Scientist: The target is diaminopimelate epimerase from Actinomycetes: MPTRFRKIHGAGNDFILFTNPEPRDVTAWAKEAERLCARRTGVGADGLVVSRINDKRPTEYDVSCFNADGSVATMCGNALRCAAWAVHHDDGFPAKRRLRLRMAGVVHEACVDPASVWITAEVNAIRPRVLQALINGRPTWFDSVHTGTEHVVAVVSDVDAIATEVVGRVVRHHENVAPVGTNVNFVQRLGSQALKIRTYERGVEAETLSCGSGAVAAVAIATLRGLVGKREVTVHNQAGDPLTVRPHEDQPNRAAWVGGPVTHTFEGVLA

The starting minibinder is: MFDFDGIDFDLEEEALNKFIDGGVKNRDELIEDYIKELIKKNYSEEEIEAEVKILMKRLKRFLKRKRREKRRRR

The predicted pose of the binder on its target:
């Protein structure tokens, strides 16, 4: 039988996406991720996403995200937004509709409209001043927050002046976040309810163009520090399209929506 | 403010889960009960038709996936 996939991205973070494929175990999917994500010898993508209708509940979807190296991601907001888009289009909903997506045991709400795809992320365990590192010769504090994955955030005056790869690698492996490490975010206030971020991602081990959970983390810390109000925030990133973050209407201190465009570029068939 | 159709998701989820859990006799009863709930929420005939179509598509995909998964576990 031919195996069909979608090539789709959220804010420049691209995926090979399968909806309701024939069942495979995690090891088999990890191997496919390494093979297919390869830019020259495969389809080429940052990762591989599998969505399946939940085993017990037809209104839930299980979403797995495999990095290009075959490792499993515990939280990837861009992957969740891409999966939500695909599920929504498969179901042919007549209007905006909430979806329930499960990734690594955590349930995320999602909502798809023509301009943007939104997902919820946790906002937990905010702790100020968990580590300090030199940024351009200045000792700078990082605060931590858990969005389904570990984040640290530093507020800086100019994210474009940061040697993100160098500082990010040091902080990623800092003794205060060992042994698992953390994602590392640098945030700059651009104006009323606008931020710019740069993120060094654990698992990628490099700066990425955008990070949905990083945007949520940055907004949470910026709000704590009084840089933005607890309402919708535009988060500019290294990709073209900004993300939007806003407090969850029912649990504004424990969850946030992150939204942005999703682009389905093509559909293909594997040989 | 953010305007979702989240209320409809809860109603759909309740209906499907009741059917899966054996709380209704068959698909006709599922559809009848669901239509009654949509009428209570002042859905138009056109909207009700669309919602029922989505409900049945989700149920069909769920049952199809379960049959495929069962075959592969052997």
């Amino acid at each position: 039988m031919p195996t069909r996939f979608r090539k789709i991205h959220g804010a420049g973070n691209d995926f090979i996406l399968f909806t309701n494929p024939e069942p495979r175990d995690v090891t088999a999917w990890a191997k496919e991720a390494e093979r297919l994500c390869a830019r020259r010898t495969g389809v080429g993508a940052d990762g591989l996403v599998v969505s399946r209708i939940n085993d017990k509940r037809p209104t839930e979807y299980d979403v797995s995200c495999f990095n290009a190296d075959g490792s499993v991601a515990t939280m990837c907001g861009n992957a969740l937004r891409c999966a939500a888009w695909a599920v929504h289009h498969d179901d042919g909903f007549p209007a905006k509709r909430r979806l329930r997506l499960r990734m690594a045991g955590v349930v995320h709400e999602a909502c798809v409209d023509p301009a943007s795809v939104w997902i919820t992320a946790e906002v937990n365990a905010i702790r100020p001043r968990v580590l300090q590192a030199l940024i351009n010769g200045r000792p700078t504090w990082f605060d931590s927050v858990h969005t389904g994955t570990e984040h640290v955030v530093a507020v800086v005056s100019d994210v474009d002046a940061i040697a993100t790869e160098v500082v990010g690698r040091v902080v990623r492996h800092h003794e205060n976040v060992a042994p698992v490490g953390t994602n590392v975010n640098f945030v700059q206030r651009l104006g009323s309810q606008a931020l710019k971020i740069r993120t060094y991602e654990r698992g990628v081990e490099a700066e990425t163009l955008s990070c949905g959970s990083g945007a949520v983390a940055a907004v949470a810390i910026a709000t704590l520090r009084g840089l933005v109000g607890k309402r919708e925030v535009t988060v500019h990133n290294q990709a073209g399209d900004p993300l939007t973050v806003r407090p969850h209407e029912d649990q504004p201190n424990r969850a946030a929506w992150v939204g942005g465009p999703v682009t389905h570029t093509f559909e293909g068939v594997l040989a | 403010m953010f305007d979702f159709d989240g209320i409809d998701f809860d109603l759909e989820e309740e209906a499907l889960n009741k059917f899966i859990d054996g709380g209704v006799k068959n698909r006709d009863e599922l559809i009848e009960d669901y239509i009654k709930e949509l009428i209570k929420k002042n859905y138009s005939e056109e909207e009700i038709e669309a919602e029922v179509k989505i409900l049945m598509k989700r149920l069909k995909r769920f049952l199809k996936r379960k049959r495929r998964e069962k075959r592969r576990r052997r």

Colleague: All structures and outcomes here are a model's predictions, not measurements.

Scientist: What happens with D3E, D5S, I54R and E69R?

Colleague: That mutant is less likely to bind, by the model, and the starting design remains the incumbent. It has no reliable pose, so only the old contacts offer clues. Binder I54 rests on target P94, and binder E69 pairs with target R52. Arginines there could disturb a nonpolar contact and turn attraction into repulsion.

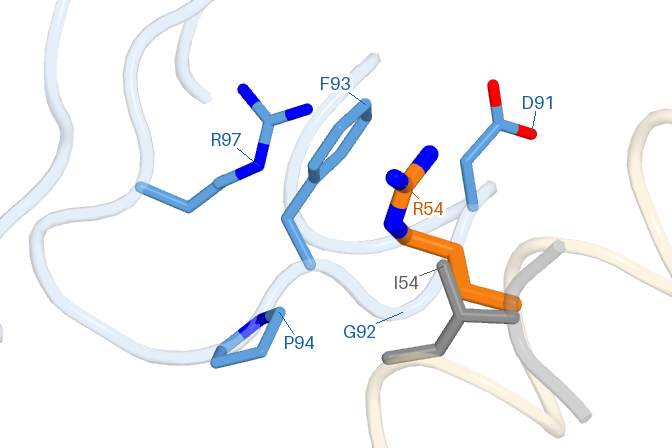
I54R near target F93, P94 and R97, with the old side chain gray, the new one orange and target residues blue. Here and below, any dashes link polar atoms that lie close in one sampled model; the text goes by what most predictions agree on, which may be fewer bonds.

Scientist: And D3E with N17L, I54A and K57V?

Colleague: The model finds this more likely to bind, so all four swaps carry forward. In the binder's third helix, A54 touches target F93 and R97 as well as P94, and V57 adds target F93 to its D91 contact. In the first helix, L17 meets target P58 where asparagine met R57, while loop residue E3 still just grazes target K96. Compact nonpolar groups may fit the phenylalanine and prolines better, though no swap is isolated.

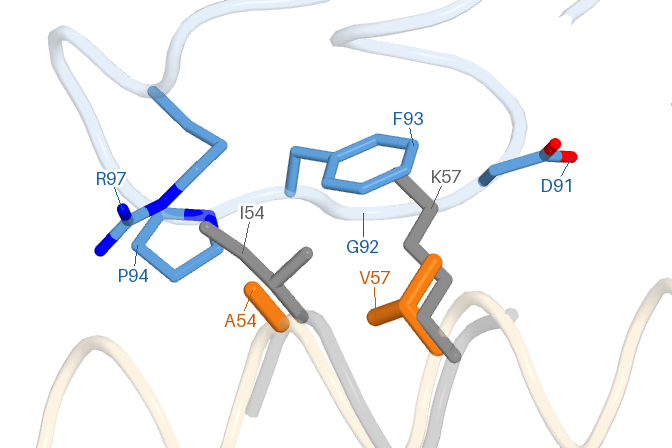
I54A and K57V near target D91, F93 and P94, with the old binder laid onto the new pose.

Scientist: How about D5Y and E13R?

Colleague: Predicted binding becomes less likely, and the incumbent stays. The mutant cannot be placed with confidence. Binder D5 only brushes target K96, R97 and R98, but E13 lies against target R57, P58 and T59, hydrogen bonding to the threonine. Either swap removes an acid from a basic neighbourhood, which may be the cost.

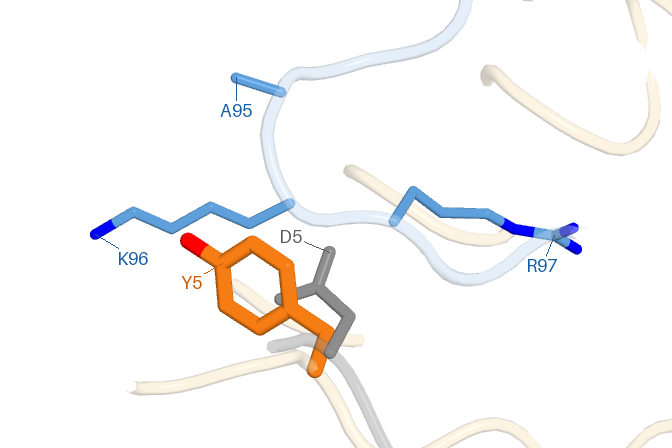
D5Y beside target A95, K96 and R97.

Scientist: What do E12A, E13R, R58E and R72L do?

Colleague: They make binding far less likely, by the model, with no dependable pose, so none is kept. Binder E12 and E13 both touch target T59, R58 hydrogen bonds to its backbone and leans on target F93, and R72 pairs with target E22. Two charge reversals around T59 are plausible culprits.

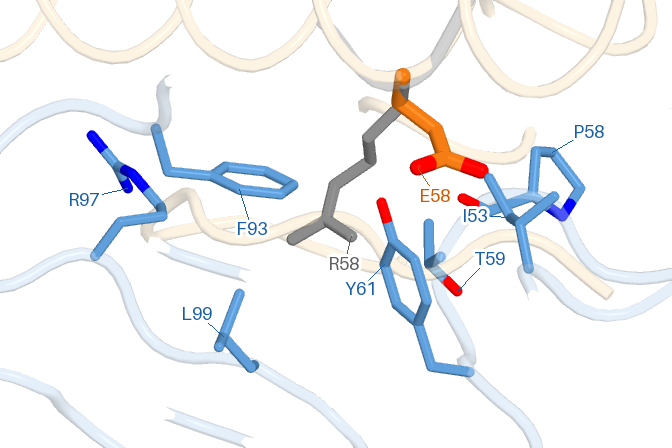
R58E near target T59 and F93, with the mutant laid onto the earlier design's pose.

Scientist: What about A54V alone?

Colleague: It is about as likely to bind, by the model, and the incumbent keeps alanine. Valine holds target F93 and R97 but loses P94, and binder R58 slips off F93. Meanwhile binder E13 gains a salt bridge to target R100. The site seems to tolerate slightly more bulk without rewarding it.

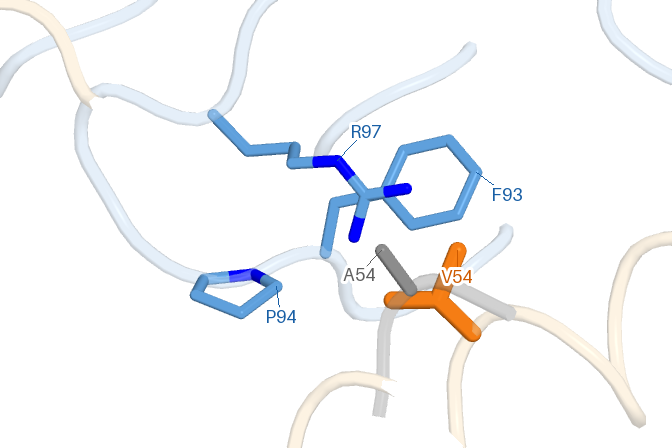
A54V beside target F93, P94 and R97.

Scientist: Suppose we combine A50S, F62T, R65Y and R72H.

Colleague: The model rates that less likely to bind and settles on no clear pose, so the swaps are dropped. In the incumbent, binder A50 touches target P94, F62 covers D55, K56 and P58, R65 lies along R52, I53 and D55, and R72 pairs with E22. Threonine offers much less surface than phenylalanine, and mostly neutral histidine pairs poorly with an acid. Either could contribute.

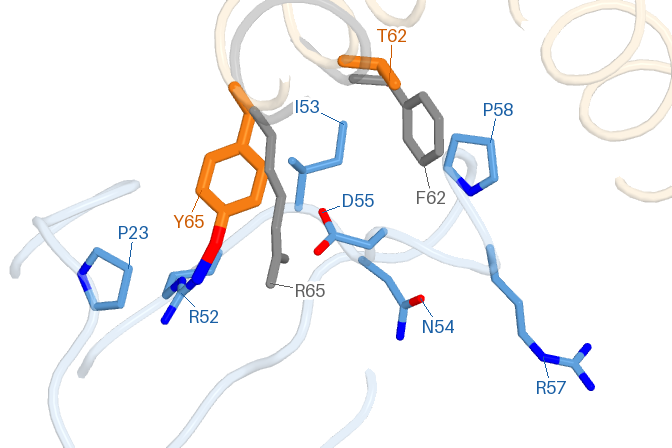
R65Y and F62T near target R52, I53, D55 and P58.

Scientist: And E13V with V57F?

Colleague: Far less likely to bind, the model says, and the incumbent stands. Without a trustworthy pose, I can only infer why. Valine at binder position 13 cannot make the side-chain hydrogen bond to target T59, and a ring at 57 may crowd target D91 and F93.

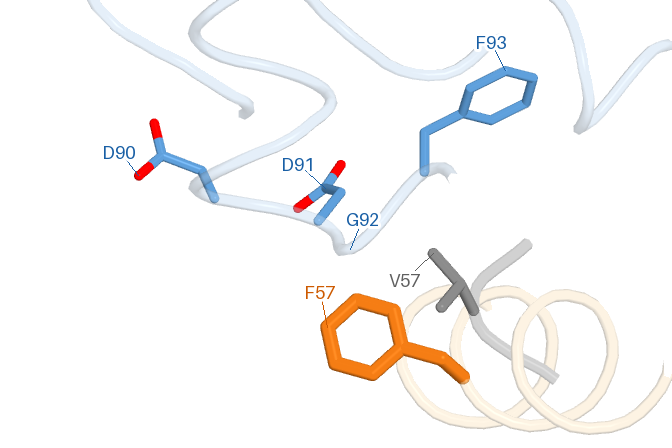
V57F beside target D90, D91, G92 and F93.

Scientist: How do I7V, D10Q, F19Y and R65V fare?

Colleague: This mutant is more likely to bind, by the model, and becomes the incumbent. Binder R65 sat near target R52, a like charge. V65 gives up a hydrogen bond to target I53's backbone but sheds that repulsion, touching N20 and I53. Binder V7 reaches target R98 as well as R97, while positions 10 and 19 have no consistent contact before or after. Charge relief may help, but the credit is shared.

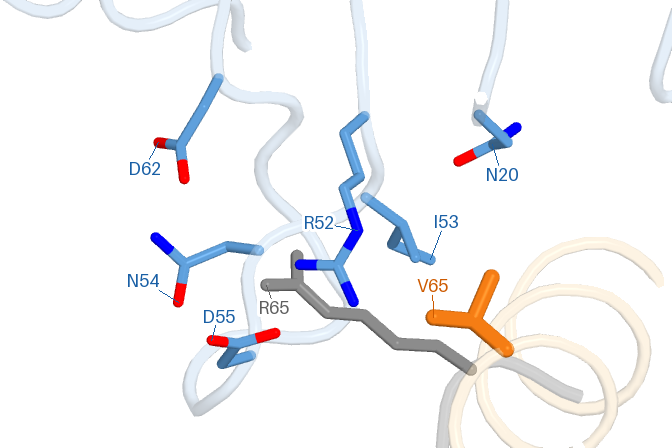
R65V near target N20, R52 and I53.

Scientist: What comes of E12Q, E13T, L17Y and V57F?

Colleague: The predicted chance of binding drops sharply, no convincing pose emerges, and all are discarded. Binder E13 now has both the hydrogen bond to target T59 and a salt bridge to R100, and threonine is short and uncharged. The other swaps alter contacts with target T59, P58 and F93, so the cause stays uncertain.

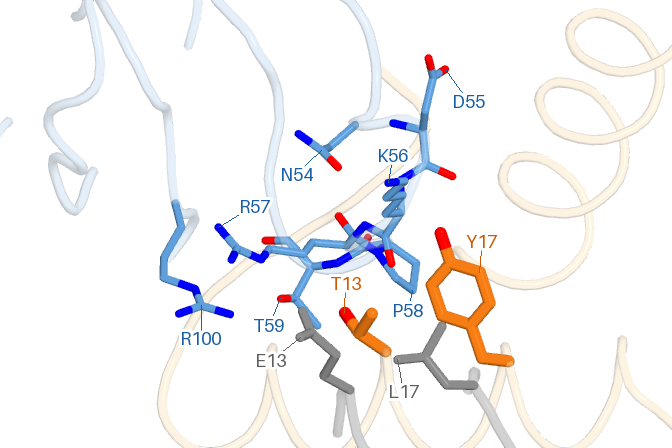
E13T and L17Y near target P58, T59 and R100, with the mutant laid onto the earlier design's pose.

Scientist: And F9M, E13L, E69N and R72N?

Colleague: By the model, that is much less likely to bind, so the incumbent holds. Its placement is unresolved, but the swaps remove the binder charges paired with target R100, R52 and E22. Methionine also replaces the ring lying on target R98, L99 and R100.

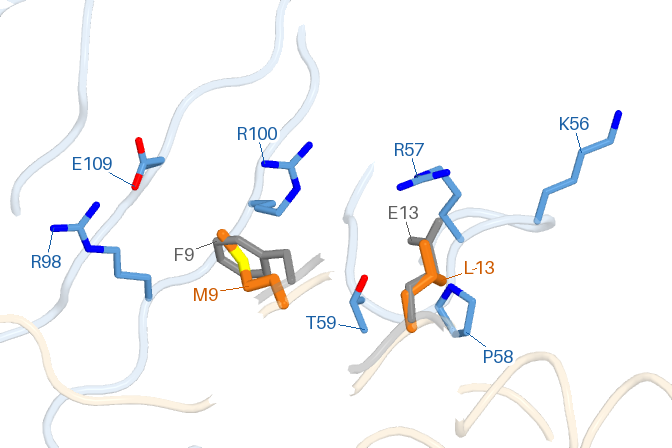
E13L and F9M near target T59, R98 and R100.

Scientist: What about F9W with E12A?

Colleague: Binding is more likely, by the model, and both swaps join the incumbent. In the first helix, W9 keeps target R98, L99 and R100 and extends to T59, which A12 now only skims. A broad ring suits the long stems of arginines, and alanine favors a helix. Either might explain the gain.

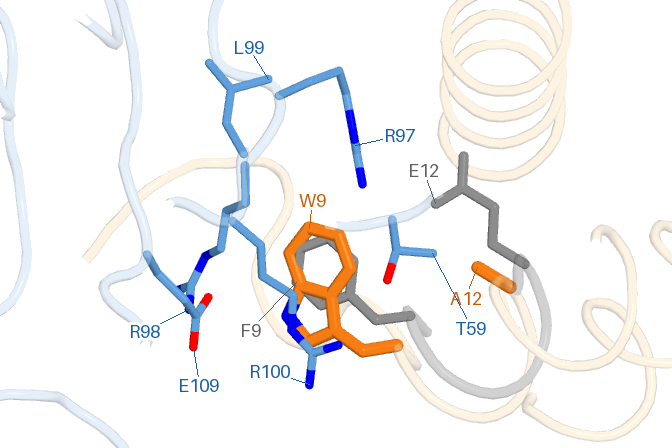
F9W and E12A near target T59, R98, L99 and R100.

Scientist: What if the swaps are E3Y, F4R, E13D and E51Q?

Colleague: The model makes that far less likely to bind, and none carries forward. No pose is credible. Binder F4 and E51 both contact target R97, so the mutant sets a positive charge beside it while removing its salt-bridge partner. D13 keeps its charge but may be too short to reach target T59.

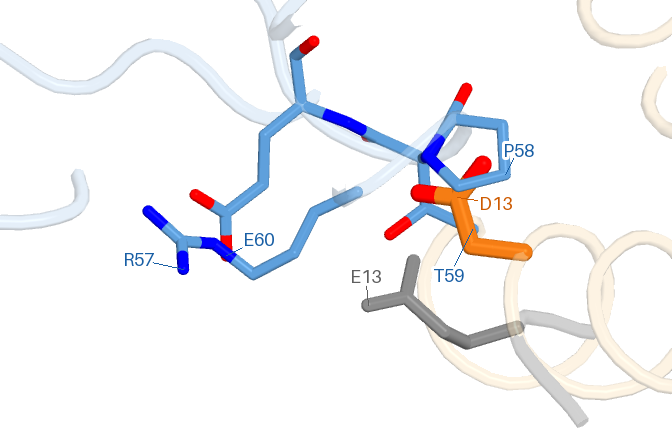
E13D near target R57, P58 and T59, with the mutant laid onto the earlier design's pose.

Scientist: And G6R by itself?

Colleague: It comes out more likely to bind in the model and is the new incumbent. Glycine in this binder loop hardly meets target R98, whereas R6 hydrogen bonds through its backbone to target R97. Binder D5 also settles against R97, and E13 regains target R100. A positive charge is an odd fit here, so the benefit may come from replacing flexible glycine and steadying the loop.

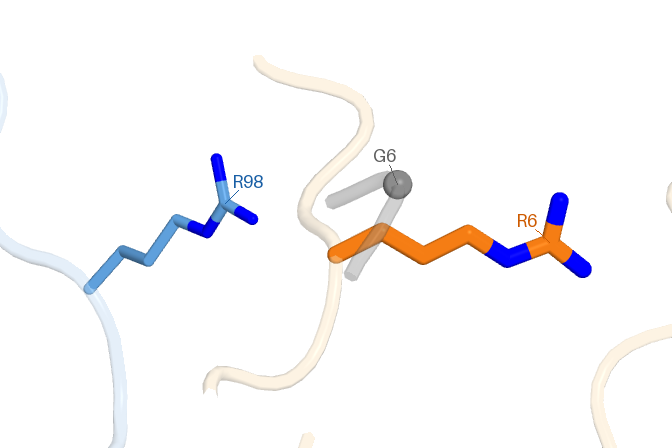
G6R beside target R98.

Scientist: What does V65S do?

Colleague: The predicted likelihood of binding is essentially unchanged, and valine stays. V65 rests on target N20 and I53, while serine only grazes R52 and I53. Since that costs so little, valine's packing seems dispensable, and any earlier benefit here may have come from removing arginine.

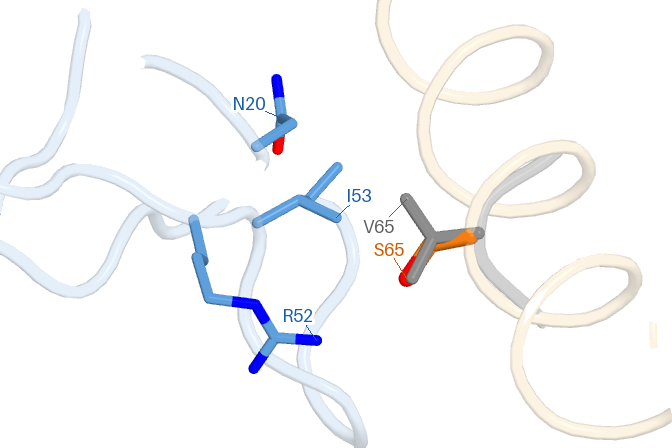
V65S near target N20, R52 and I53.

Scientist: How about R58W?

Colleague: Less likely to bind, by the model, so arginine stays. Tryptophan keeps target T59 and F93 and adds P58, but loses the hydrogen bond to target R98's backbone. Binder E13 also loses its hold on target T59 and R100. The bulky ring appears to disrupt a polar network worth more than the added packing.

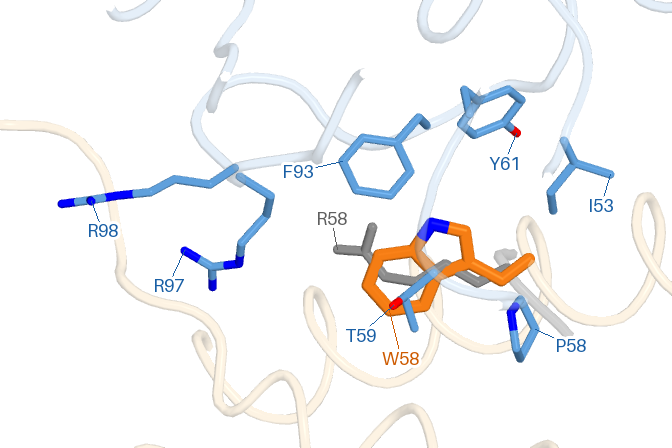
R58W near target P58, T59, F93 and R98.

Scientist: And F2I, F4Y, R61H and E69G?

Colleague: The model judges that less likely to bind, leaving the incumbent in place. Binder F2 and F4 both lie on target W257, with F4 also on W118. I2 and Y4 leave those tryptophans and shift toward target K96 and D113. Binder H61 trades a salt bridge with target D91 for hydrogen bonds, and G69 loses the pairing with target R52. The new contacts apparently don't repay these losses.

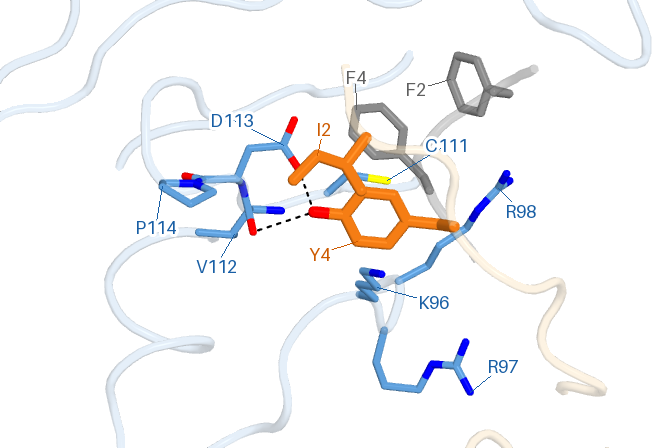
F4Y and F2I near target K96, R98, C111 and D113.

Scientist: What about V57P?

Colleague: That mutant is far less likely to bind, by the model, and is set aside. Proline keeps target F93 but loses D91, and binder E13 loses target P58. Those small changes hardly explain so large a drop. Proline lacks the backbone NH a helix needs, so it probably distorts the third helix.

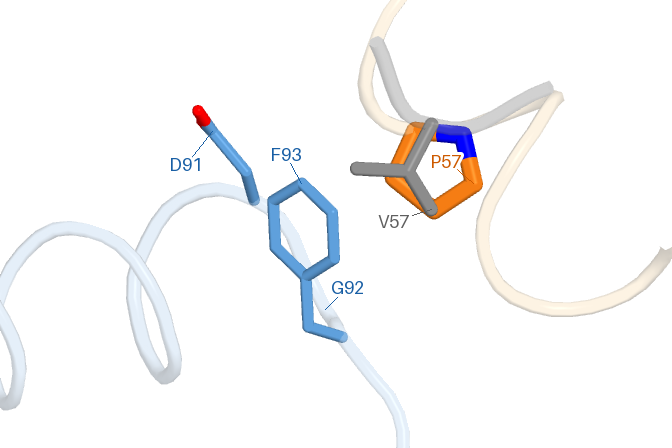
V57P beside target D91, G92 and F93.

Scientist: Which design is best overall?

Colleague: The incumbent from the G6R step, which the model finds far more likely to bind than the start, with a confident interface. It carries D3E, G6R, I7V, F9W, D10Q, E12A, N17L, F19Y, I54A, K57V and R65V: MFEFDRVDWQLAEEALLKYIDGGVKNRDELIEDYIKELIKKNYSEEEIEAEVKALMVRLKRFLKVKRREKRRRR

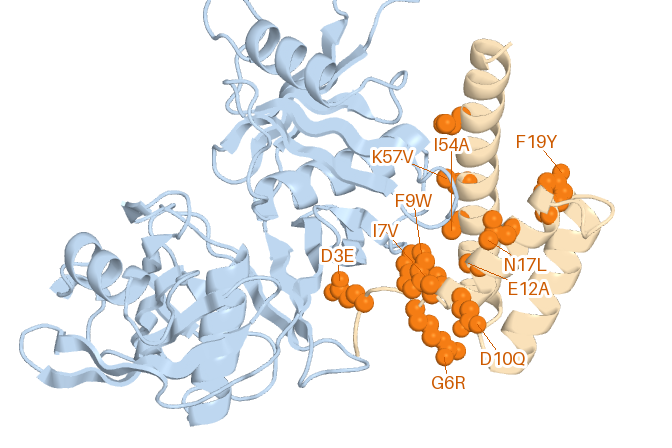
The final complex, with the target pale blue, the binder pale orange and side chains that differ from the start as orange spheres.

Scientist: So what does this target want from a binder?

Colleague: The predictions favor aromatics at binder positions 2 and 4 against target W257, and a non-glycine residue at 6 in a loop whose backbone bonds to target R97 and R98. In the first helix, they favor a broad ring at 9 over target R98 to R100, nonpolar residues at 16, 17 and 20 around target P58, and glutamate at 13 for target T59 and R100. Every mutant replacing E13 fares worse, though each carries other swaps too.

In the third helix, they favor compact nonpolar residues at 54 and 57 against target F93, arginine at 58 for hydrogen bonding to the target's backbone, and a small neutral residue at 65 near target R52. The best design also keeps binder F62 on target P58 and pairs binder E51, R61 and E69 with target R97, D91 and R52, though none is tested alone. The predictions argue against proline at 57 and tryptophan at 58 and, less directly, against a ring at 57 or stripping away those complementary charges.